The target is Cerebellin 10 from Percomorphaceae.

Target sequence: LLSSVSVKQVAFSASLLAAGSGTVGPFNTHTPLVFRRVVSNIGNAYNPHTGFFIAPVRGAYHFEFYIGAHGHGAHPTGAVLIKNGEHIFIAYEHQNSHFGSSANGATLLLEVGDVVFLRQWVNSRIFDNENHHSTFSGHLLFTM

Starting minibinder sequence: LTEEQNDALGERMLKRFARALREAGDNLDEILEFLADWREEAKGSPQFVALADQLTAHVRESMAQ

Predicted structure:
């Protein structure tokens, strides 16, 4: 039985901008955030056109995300980890000047077809450049 | 729609979209076709029409690269 169980390999890391330097947002609604520069996408579970991670097998998965932005009095930086529409955790920071950053992560049990993505907080700004400050990553820990 | 009804619709639509993404892979035209169907089915919910439009814009940005 154990000899017939294959180890599924699922892991991705992506940074926010495909190229160059810039800021995403602000938007007047909470808005899906897509990370377009794919560093790795083993198992092809992350889609850089939609920003969605879709679990290919039932298991425990770990996700982490890092965001930053130049300070702005009217605009925080914020992103929420969403599972099938459910708010899991937020990374959020607001400063008037300098550069602020925030990060969070979660380990989640996912069923096949469960969707995980980042939703940009309303009215927030998220910065990136060729140093790749803002990132989204995840991987399968083990199948269940 | 009430907030609870919108949440339930959103979960169903996201799961259907996830299935479509797995079937379409990198075929961006197929993804756009599903998003157009999604948008039509989501009429009556401005929140999910907006979500469909946002995802459509993301996919079209990829096509322009």
């Amino acid at each position: 039985l154990l000899s017939s169980v294959s180890v599924k390999q699922v892991a991705f890391s992506a940074s926010l901008l495909a190229a160059g330097s810039g800021t995403v947002g602000p938007f007047n609604t909470h808005t899906p955030l897509v990370f377009r520069r794919v560093v790795s996408n083993i198992g092809n579970a992350y889609n850089p056109h939609t920003g969605f991670f879709i679990a290919p097998v039932r298991g425990a998965y770990h996700f982490e995300f890092y965001i930053g932005a130049h300070g702005h009095g009217a605009h925080p930086t914020g992103a929420v980890l969403i599972k099938n529409g459910e708010h899991i955790f937020i990374a959020y920071e607001h400063q008037n000047s300098h550069f602020g950053s925030s990060a969070n992560g979660a380990t989640l049990l996912l069923e096949v077809g469960d969707v995980v993505f980042l939703r940009q907080w309303v009215n927030s700004r998220i910065f990136d450049n060729e140093n790749h400050h803002s990132t989204f990553s995840g991987h399968l820990l083990f199948t269940m | 729609l009430t907030e609870e009804q919108n949440d339930a619709l959103g979960e169903r639509m996201l799961k259907r979209f996830a299935r479509a993404l797995r079937e379409a892979g990198d075929n961006l035209d197929e993804i756009l076709e599903f998003l157009a169907d999604w948008r039509e089915e989501a009429k009556g919910s401005p929140q999910f029409v907006a979500l469909a439009d946002q995802l459509t814009a993301h996919v079209r940005e990829s096509m322009a690269q």

All structures and binding outcomes here were computed by a predictive model, and none was measured experimentally.

## Trial 1: L9→Q and D29→E

With L9→Q in helix 1 and D29→E in helix 2, the binder scored above the starting design. Neither position held a steady contact with the target before or after, so the interface did not explain the gain. Both replacements were kept, and this design became the incumbent.

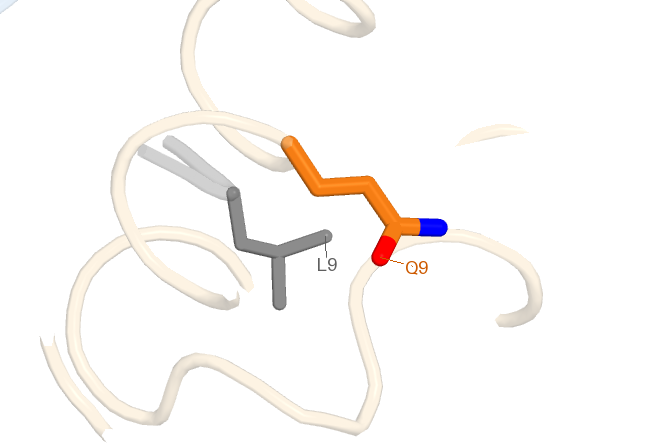
L9→Q, with no target residue near enough to draw; close-ups show the old side chain in gray, the new one in orange and target residues in blue. Each close-up shows one of several predicted models, with close polar atoms joined by dashes; the text counts only contacts that most of the models share.

## Trial 2: K15→G and I31→A

Combining K15→G and I31→A gave a design that underperformed the incumbent badly in silico. K15 in helix 1 had rested against the target's N84, while I31 in helix 2 had grazed its N47 and T50. Afterwards the binder could not be placed reliably. Glycine may have loosened the helix, or alanine left a cavity. Both were discarded.

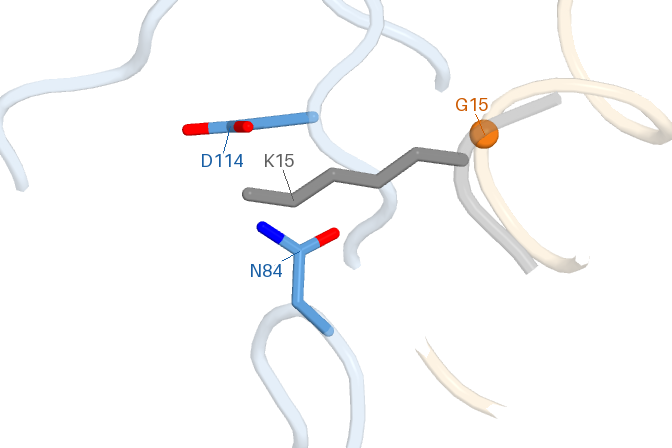
K15→G beside target N84 and D114.

## Trial 3: F34→L and H58→N

The pair F34→L and H58→N outperformed the incumbent in silico. Position 34, in helix 2, had no lasting target contact either way. In helix 3, N58 gave up the histidine's packing and hydrogen bond with target P32, but kept the contact with V34 and the backbone hydrogen bond to R36.

Elsewhere, the binder's W38 reached target F52, while its L21 left T50 and I54. That suggested some repacking, though neither replacement could be credited alone. Both were carried forward.

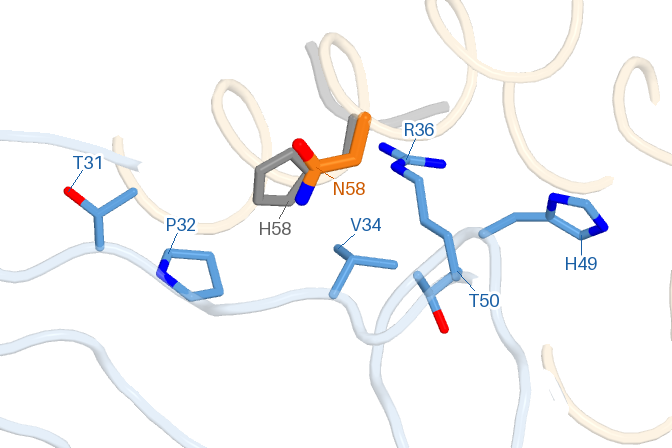
H58→N among target T31, P32, V34, R36, H49 and T50.

## Trial 4: L14→F and L51→F

Introducing L14→F and L51→F left the score about level with the incumbent's. F14 met the same target residues as the leucine: F52, N84 and V115. In helix 3, F51 retained target P32 and F117 and added F52. These largely nonpolar surfaces seemed to accept aromatic rings, but the binder's E11 and K15 lost N84 and its A18 lost I54. The incumbent stayed.

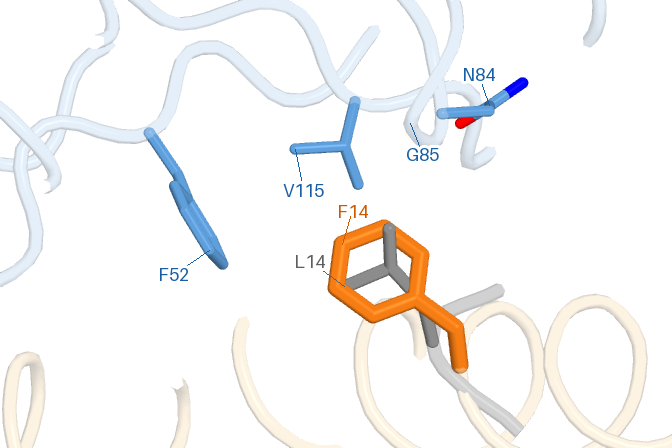
L14→F near target F52, N84, G85 and V115.

## Trial 5: L14→F and L51→Q

When L14→F came with L51→Q, the design scored below the incumbent. Q51 traded packing against target P32 and F117 for a hydrogen bond to R119, and F14 touched only F52. The binder also lost the K15 salt bridge to target D114 and the A18 contact with I54.

Only position 51 differed from the previous trial, so the drop pointed to glutamine, presumably too polar for a site between proline and phenylalanine. The pair was dropped.

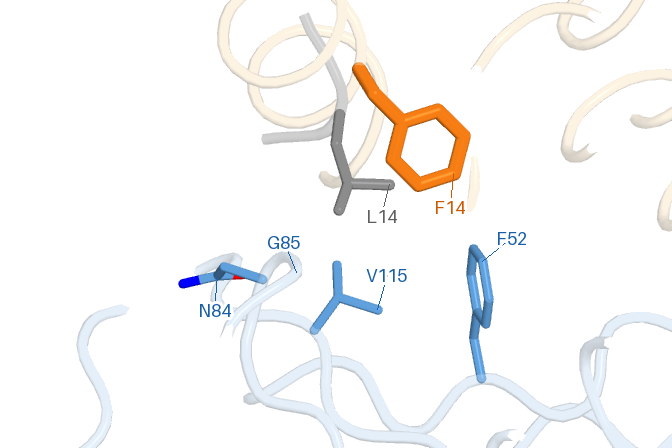
L14→F, from the design carrying Q51, near target F52, N84, G85 and V115.

## Trial 6: E11→H and E61→W

E11→H together with E61→W made little difference in silico. In helix 1, H11 kept the contact with target N84, hydrogen-bonded to its backbone and reached G85. In helix 3, W61 lay against target R36 but could not form the glutamate's salt bridge, and the binder's N58 lost its backbone bond to that arginine. Gains and losses may have cancelled, and neither replacement was kept.

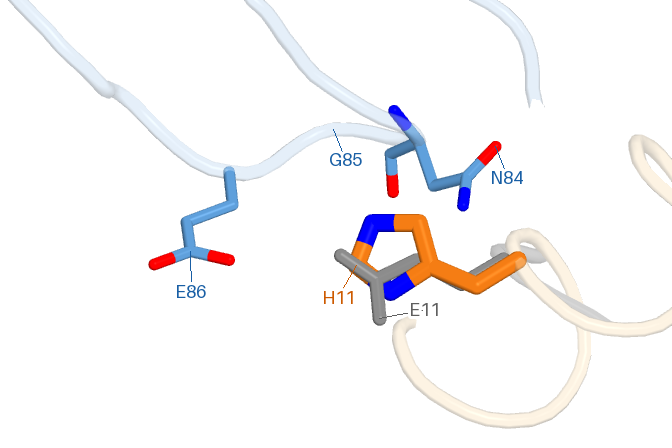
E11→H beside target N84, G85 and E86.

## Trial 7: L14→M and Q54→R

A design carrying L14→M and Q54→R scored about the same as the incumbent. M14 held on to target N84 and V115 but let go of F52. R54, in helix 3, lay along target T31 and P32 as the glutamine had, and its charge found no partner. The incumbent was unchanged.

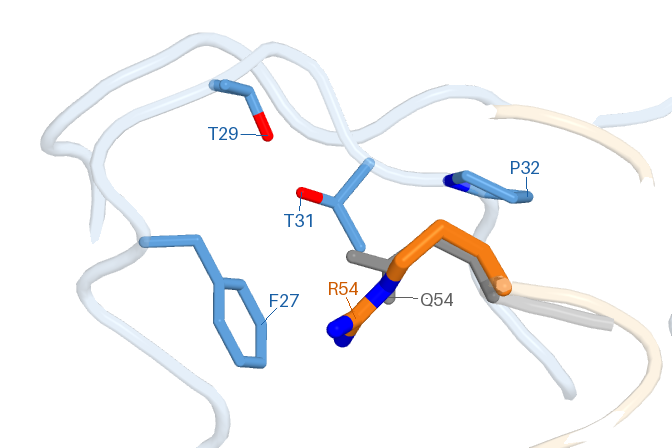
Q54→R near target F27, T29, T31 and P32.

## Trial 8: R22→K and N58→W

After R22→K and N58→W, the score fell far below the incumbent's. R22 in helix 1 had lain across target I54 and P56, and N58 had sat against V34 and R36. The variant had no dependable bound arrangement to inspect. Crowding by tryptophan seemed likelier to blame than the conservative lysine, but the two were not separated. Both were rejected.

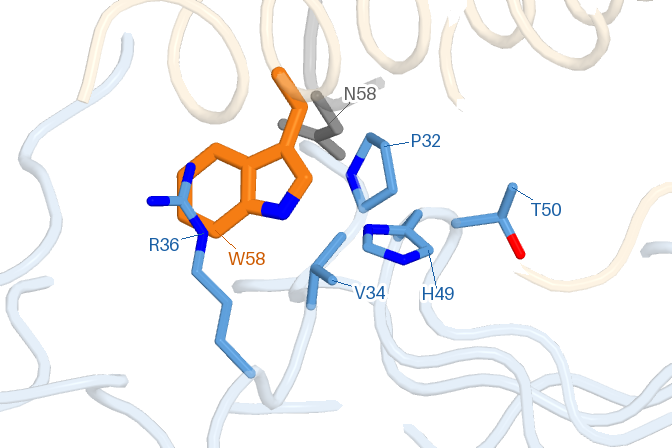
N58→W among target P32, V34, R36, H49 and T50.

## Trial 9: L21→Y and L28→M

L21→Y with L28→M underperformed the incumbent by a wide margin in silico. In helix 1, L21 had touched target F52; the tyrosine also reached I54 and T50, hydrogen-bonding to the latter. M28 in helix 2 kept the leucine's contact with target H49, while the binder's W38 lost F52. The added ring may have disturbed neighbouring packing, but the contacts did not account for so large a fall. Neither was retained.

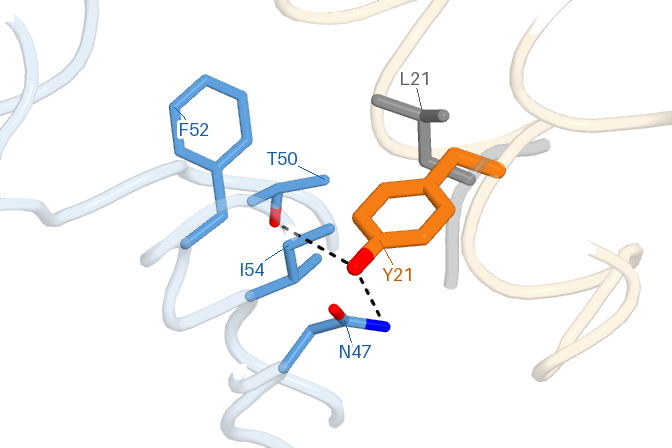
L21→Y beside target N47, T50, F52 and I54.

## Trial 10: L14→V and S62→E

The replacements L14→V and S62→E scored far below the incumbent. The shorter V14 reached target V115 but no longer F52 or N84. Near the end of helix 3, S62 had hydrogen-bonded to target R36 and H49; E62 kept H49 and formed a salt bridge with R36.

However, the binder's N58 and E61 lost their bonds to R36, and its V59 left H49, although I31 gained that histidine. The longer glutamate may have displaced an existing polar network, and valine, a weaker helix former, may have contributed. The incumbent stood.

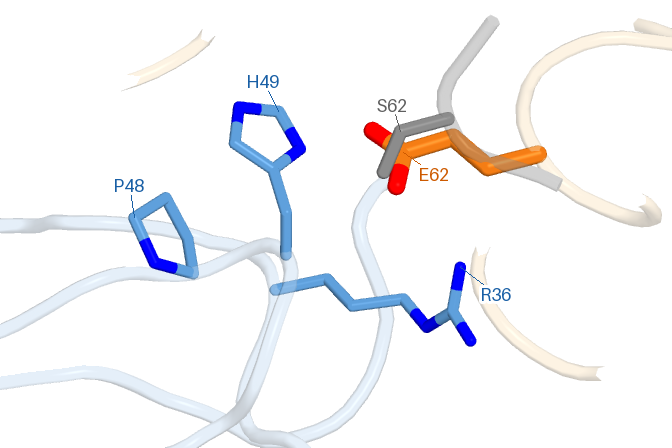
S62→E beside target R36, P48 and H49.

## Trial 11: Q47→K and L55→T

With Q47→K and L55→T, both in helix 3, the binder outperformed the incumbent in silico. Q47 had made no regular target contact, whereas K47 lay against target G85 and hydrogen-bonded to its backbone, as a long amine-tipped side chain can. The smaller T55 kept target T50 and F52 but released P32.

The binder's A18 gained target G113, I31 gained T50 and F48 gained G85, while its L14, L21 and W38 all left F52. The binder appeared to have reseated, with the credit inseparable between the replacements. Both entered the new incumbent.

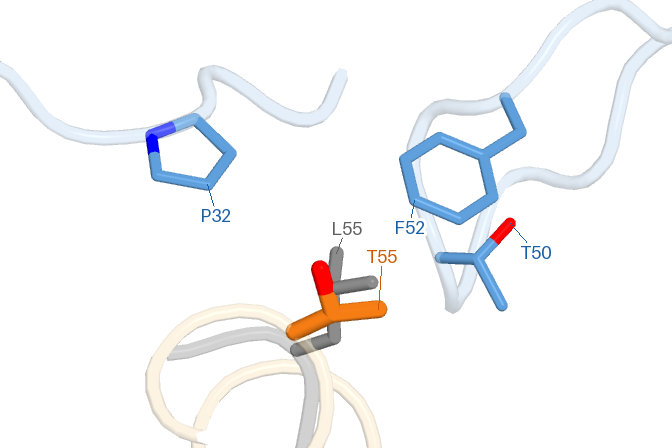
L55→T near target P32, T50 and F52.

## Trial 12: R22→M and F48→L

Pairing R22→M with F48→L brought the score below the incumbent's. M22 covered target I54 and P56 as the arginine had, but L48 in helix 3 lost the phenylalanine's contact with G85. The binder's K47 also left G85, and L51 left target F52 as L21 and W38 returned to it. The ring at 48 may have supported the newly gained seating. The pair was set aside.

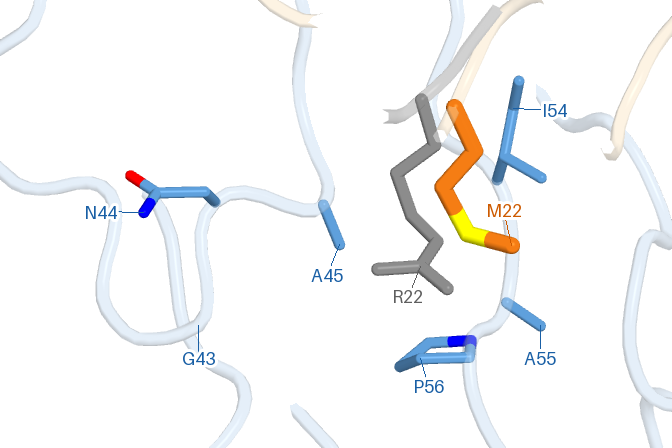
R22→M near target G43, N44, A45, I54, A55 and P56.

## Trial 13: K15→S and I31→Y

K15→S and I31→Y produced a design that scored far below the incumbent. Serine lost the lysine's contact with target N84 and its salt bridge to D114. Y31 kept target T50, added H49 and hydrogen-bonded to N47, but the binder's G25 lost its backbone bond to N47; A18 also left target G113, and K47 lost its packing against G85. As in trial 2, positions 15 and 31 changed together, so either could have been responsible. Neither replacement was kept.

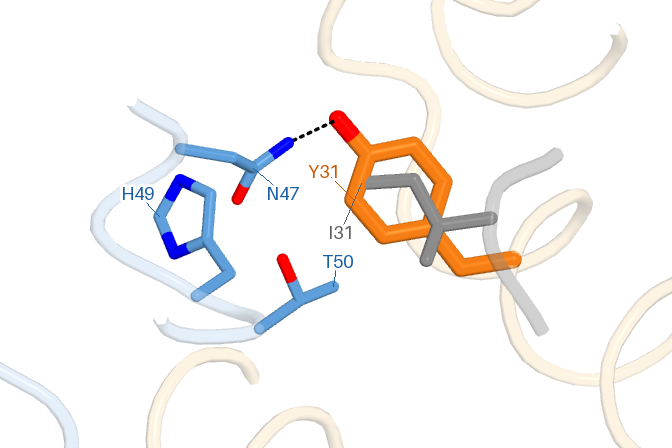
I31→Y beside target N47, H49 and T50.

## Trial 14: E11→A and L28→A

The double replacement E11→A and L28→A underperformed the incumbent in silico. A11 only brushed target N84, A28 lost the leucine's contact with H49, and the binder's I31 left T50. Shortening L28 plausibly uncovered the histidine ring and loosened helix 2 against that target loop. The incumbent was retained.

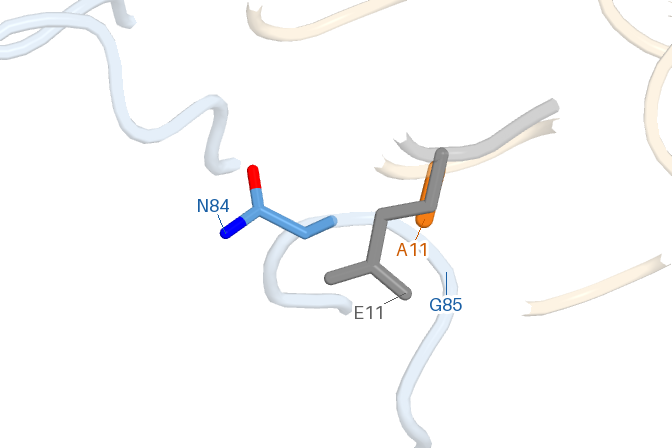
E11→A near target N84 and G85.

## Trial 15: E11→K and M13→A

With E11→K and M13→A, the design roughly tied the incumbent. K11 scarcely reached target N84, and position 13 in helix 1 stayed off the interface. The binder's K15 gained packing with target G113 and D114, and F17 with F52, while its A18, I31 and K47 lost interactions. Tolerance of this charge reversal hinted that L28→A had been the costlier replacement in trial 14. Neither new residue was adopted.

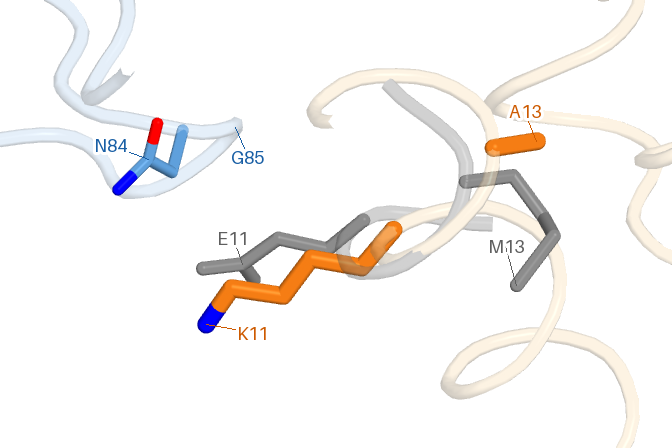
E11→K and M13→A, with target N84 and G85.

## Trial 16: A20→K and M63→A

The score hardly moved with A20→K in helix 1 and M63→A in helix 3. Neither position engaged the target consistently before or after, which fitted the outcome. The incumbent remained.

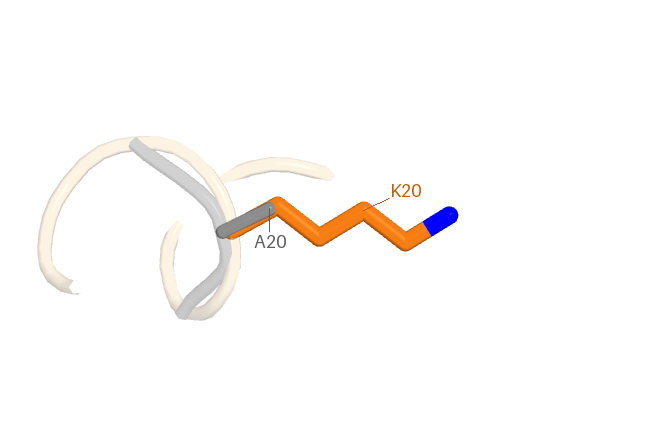
A20→K, with no target residue close enough to draw.

## Trial 17: F48→Y and A50→E

F48→Y and A50→E performed on a par with the incumbent in silico. Y48 only skimmed target N84 and G85, and E50 in helix 3 came into marginal contact with T29. The binder's K47 lost its packing against G85 and L51 left F52, as with L48, so those losses alone probably did not explain trial 12. Neither replacement was carried forward.

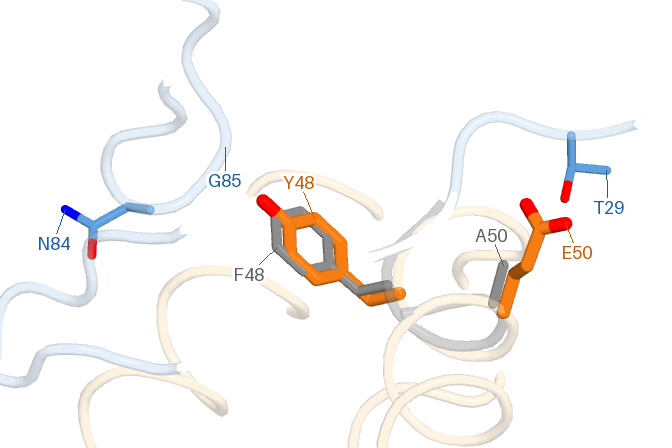
F48→Y and A50→E near target T29, N84 and G85.

## The final design

The best design came from trial 11 and carried L9→Q, D29→E, F34→L, Q47→K, L55→T and H58→N. It scored far above the start, with a confidently predicted interface.

Final sequence: LTEEQNDAQGERMLKRFARALREAGDNLEEILELLADWREEAKGSPKFVALADQTTANVRESMAQ

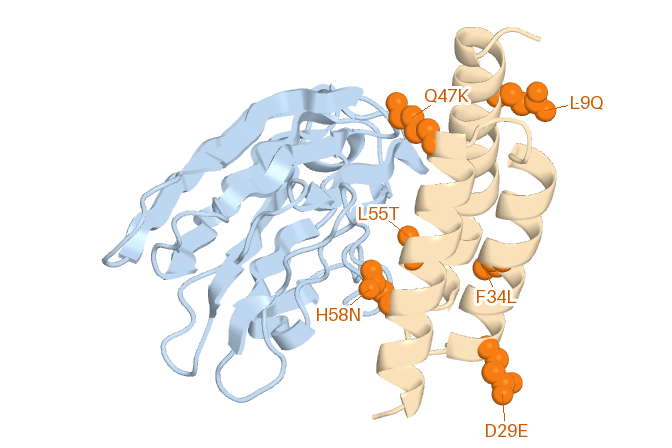
The final complex, with the target pale blue, the binder pale orange and side chains differing from the start as orange spheres.

## What this target wants from a binder

The predictions favored a hydrophobic centre on helix 3, with leucine or phenylalanine at binder position 51 against target P32, F52 and F117, and the compact T55 against T50 and F52. Along helix 1, they favored leucine, methionine or phenylalanine at 14 against target V115, and A18 and R22 over I54.

Around that centre, the preferred binder offered K15 to target D114, and K47 and an aromatic residue at 48 to the G85 loop. Its N58, E61 and S62 bonded to target R36, while G25, D26, L28, I31 and V59 held the loop from N47 to T50. Position 11 tolerated varied polar side chains.

The predictions argued against glutamine at binder position 51. Less certainly, since replacements came in pairs, they disfavored shortening 14, 15 or 28, changing I31, losing the ring at 48, and adding bulk at 21, 58 or 62. A new hydrogen bond or salt bridge did not ensure better predicted binding when established contacts were lost alongside it.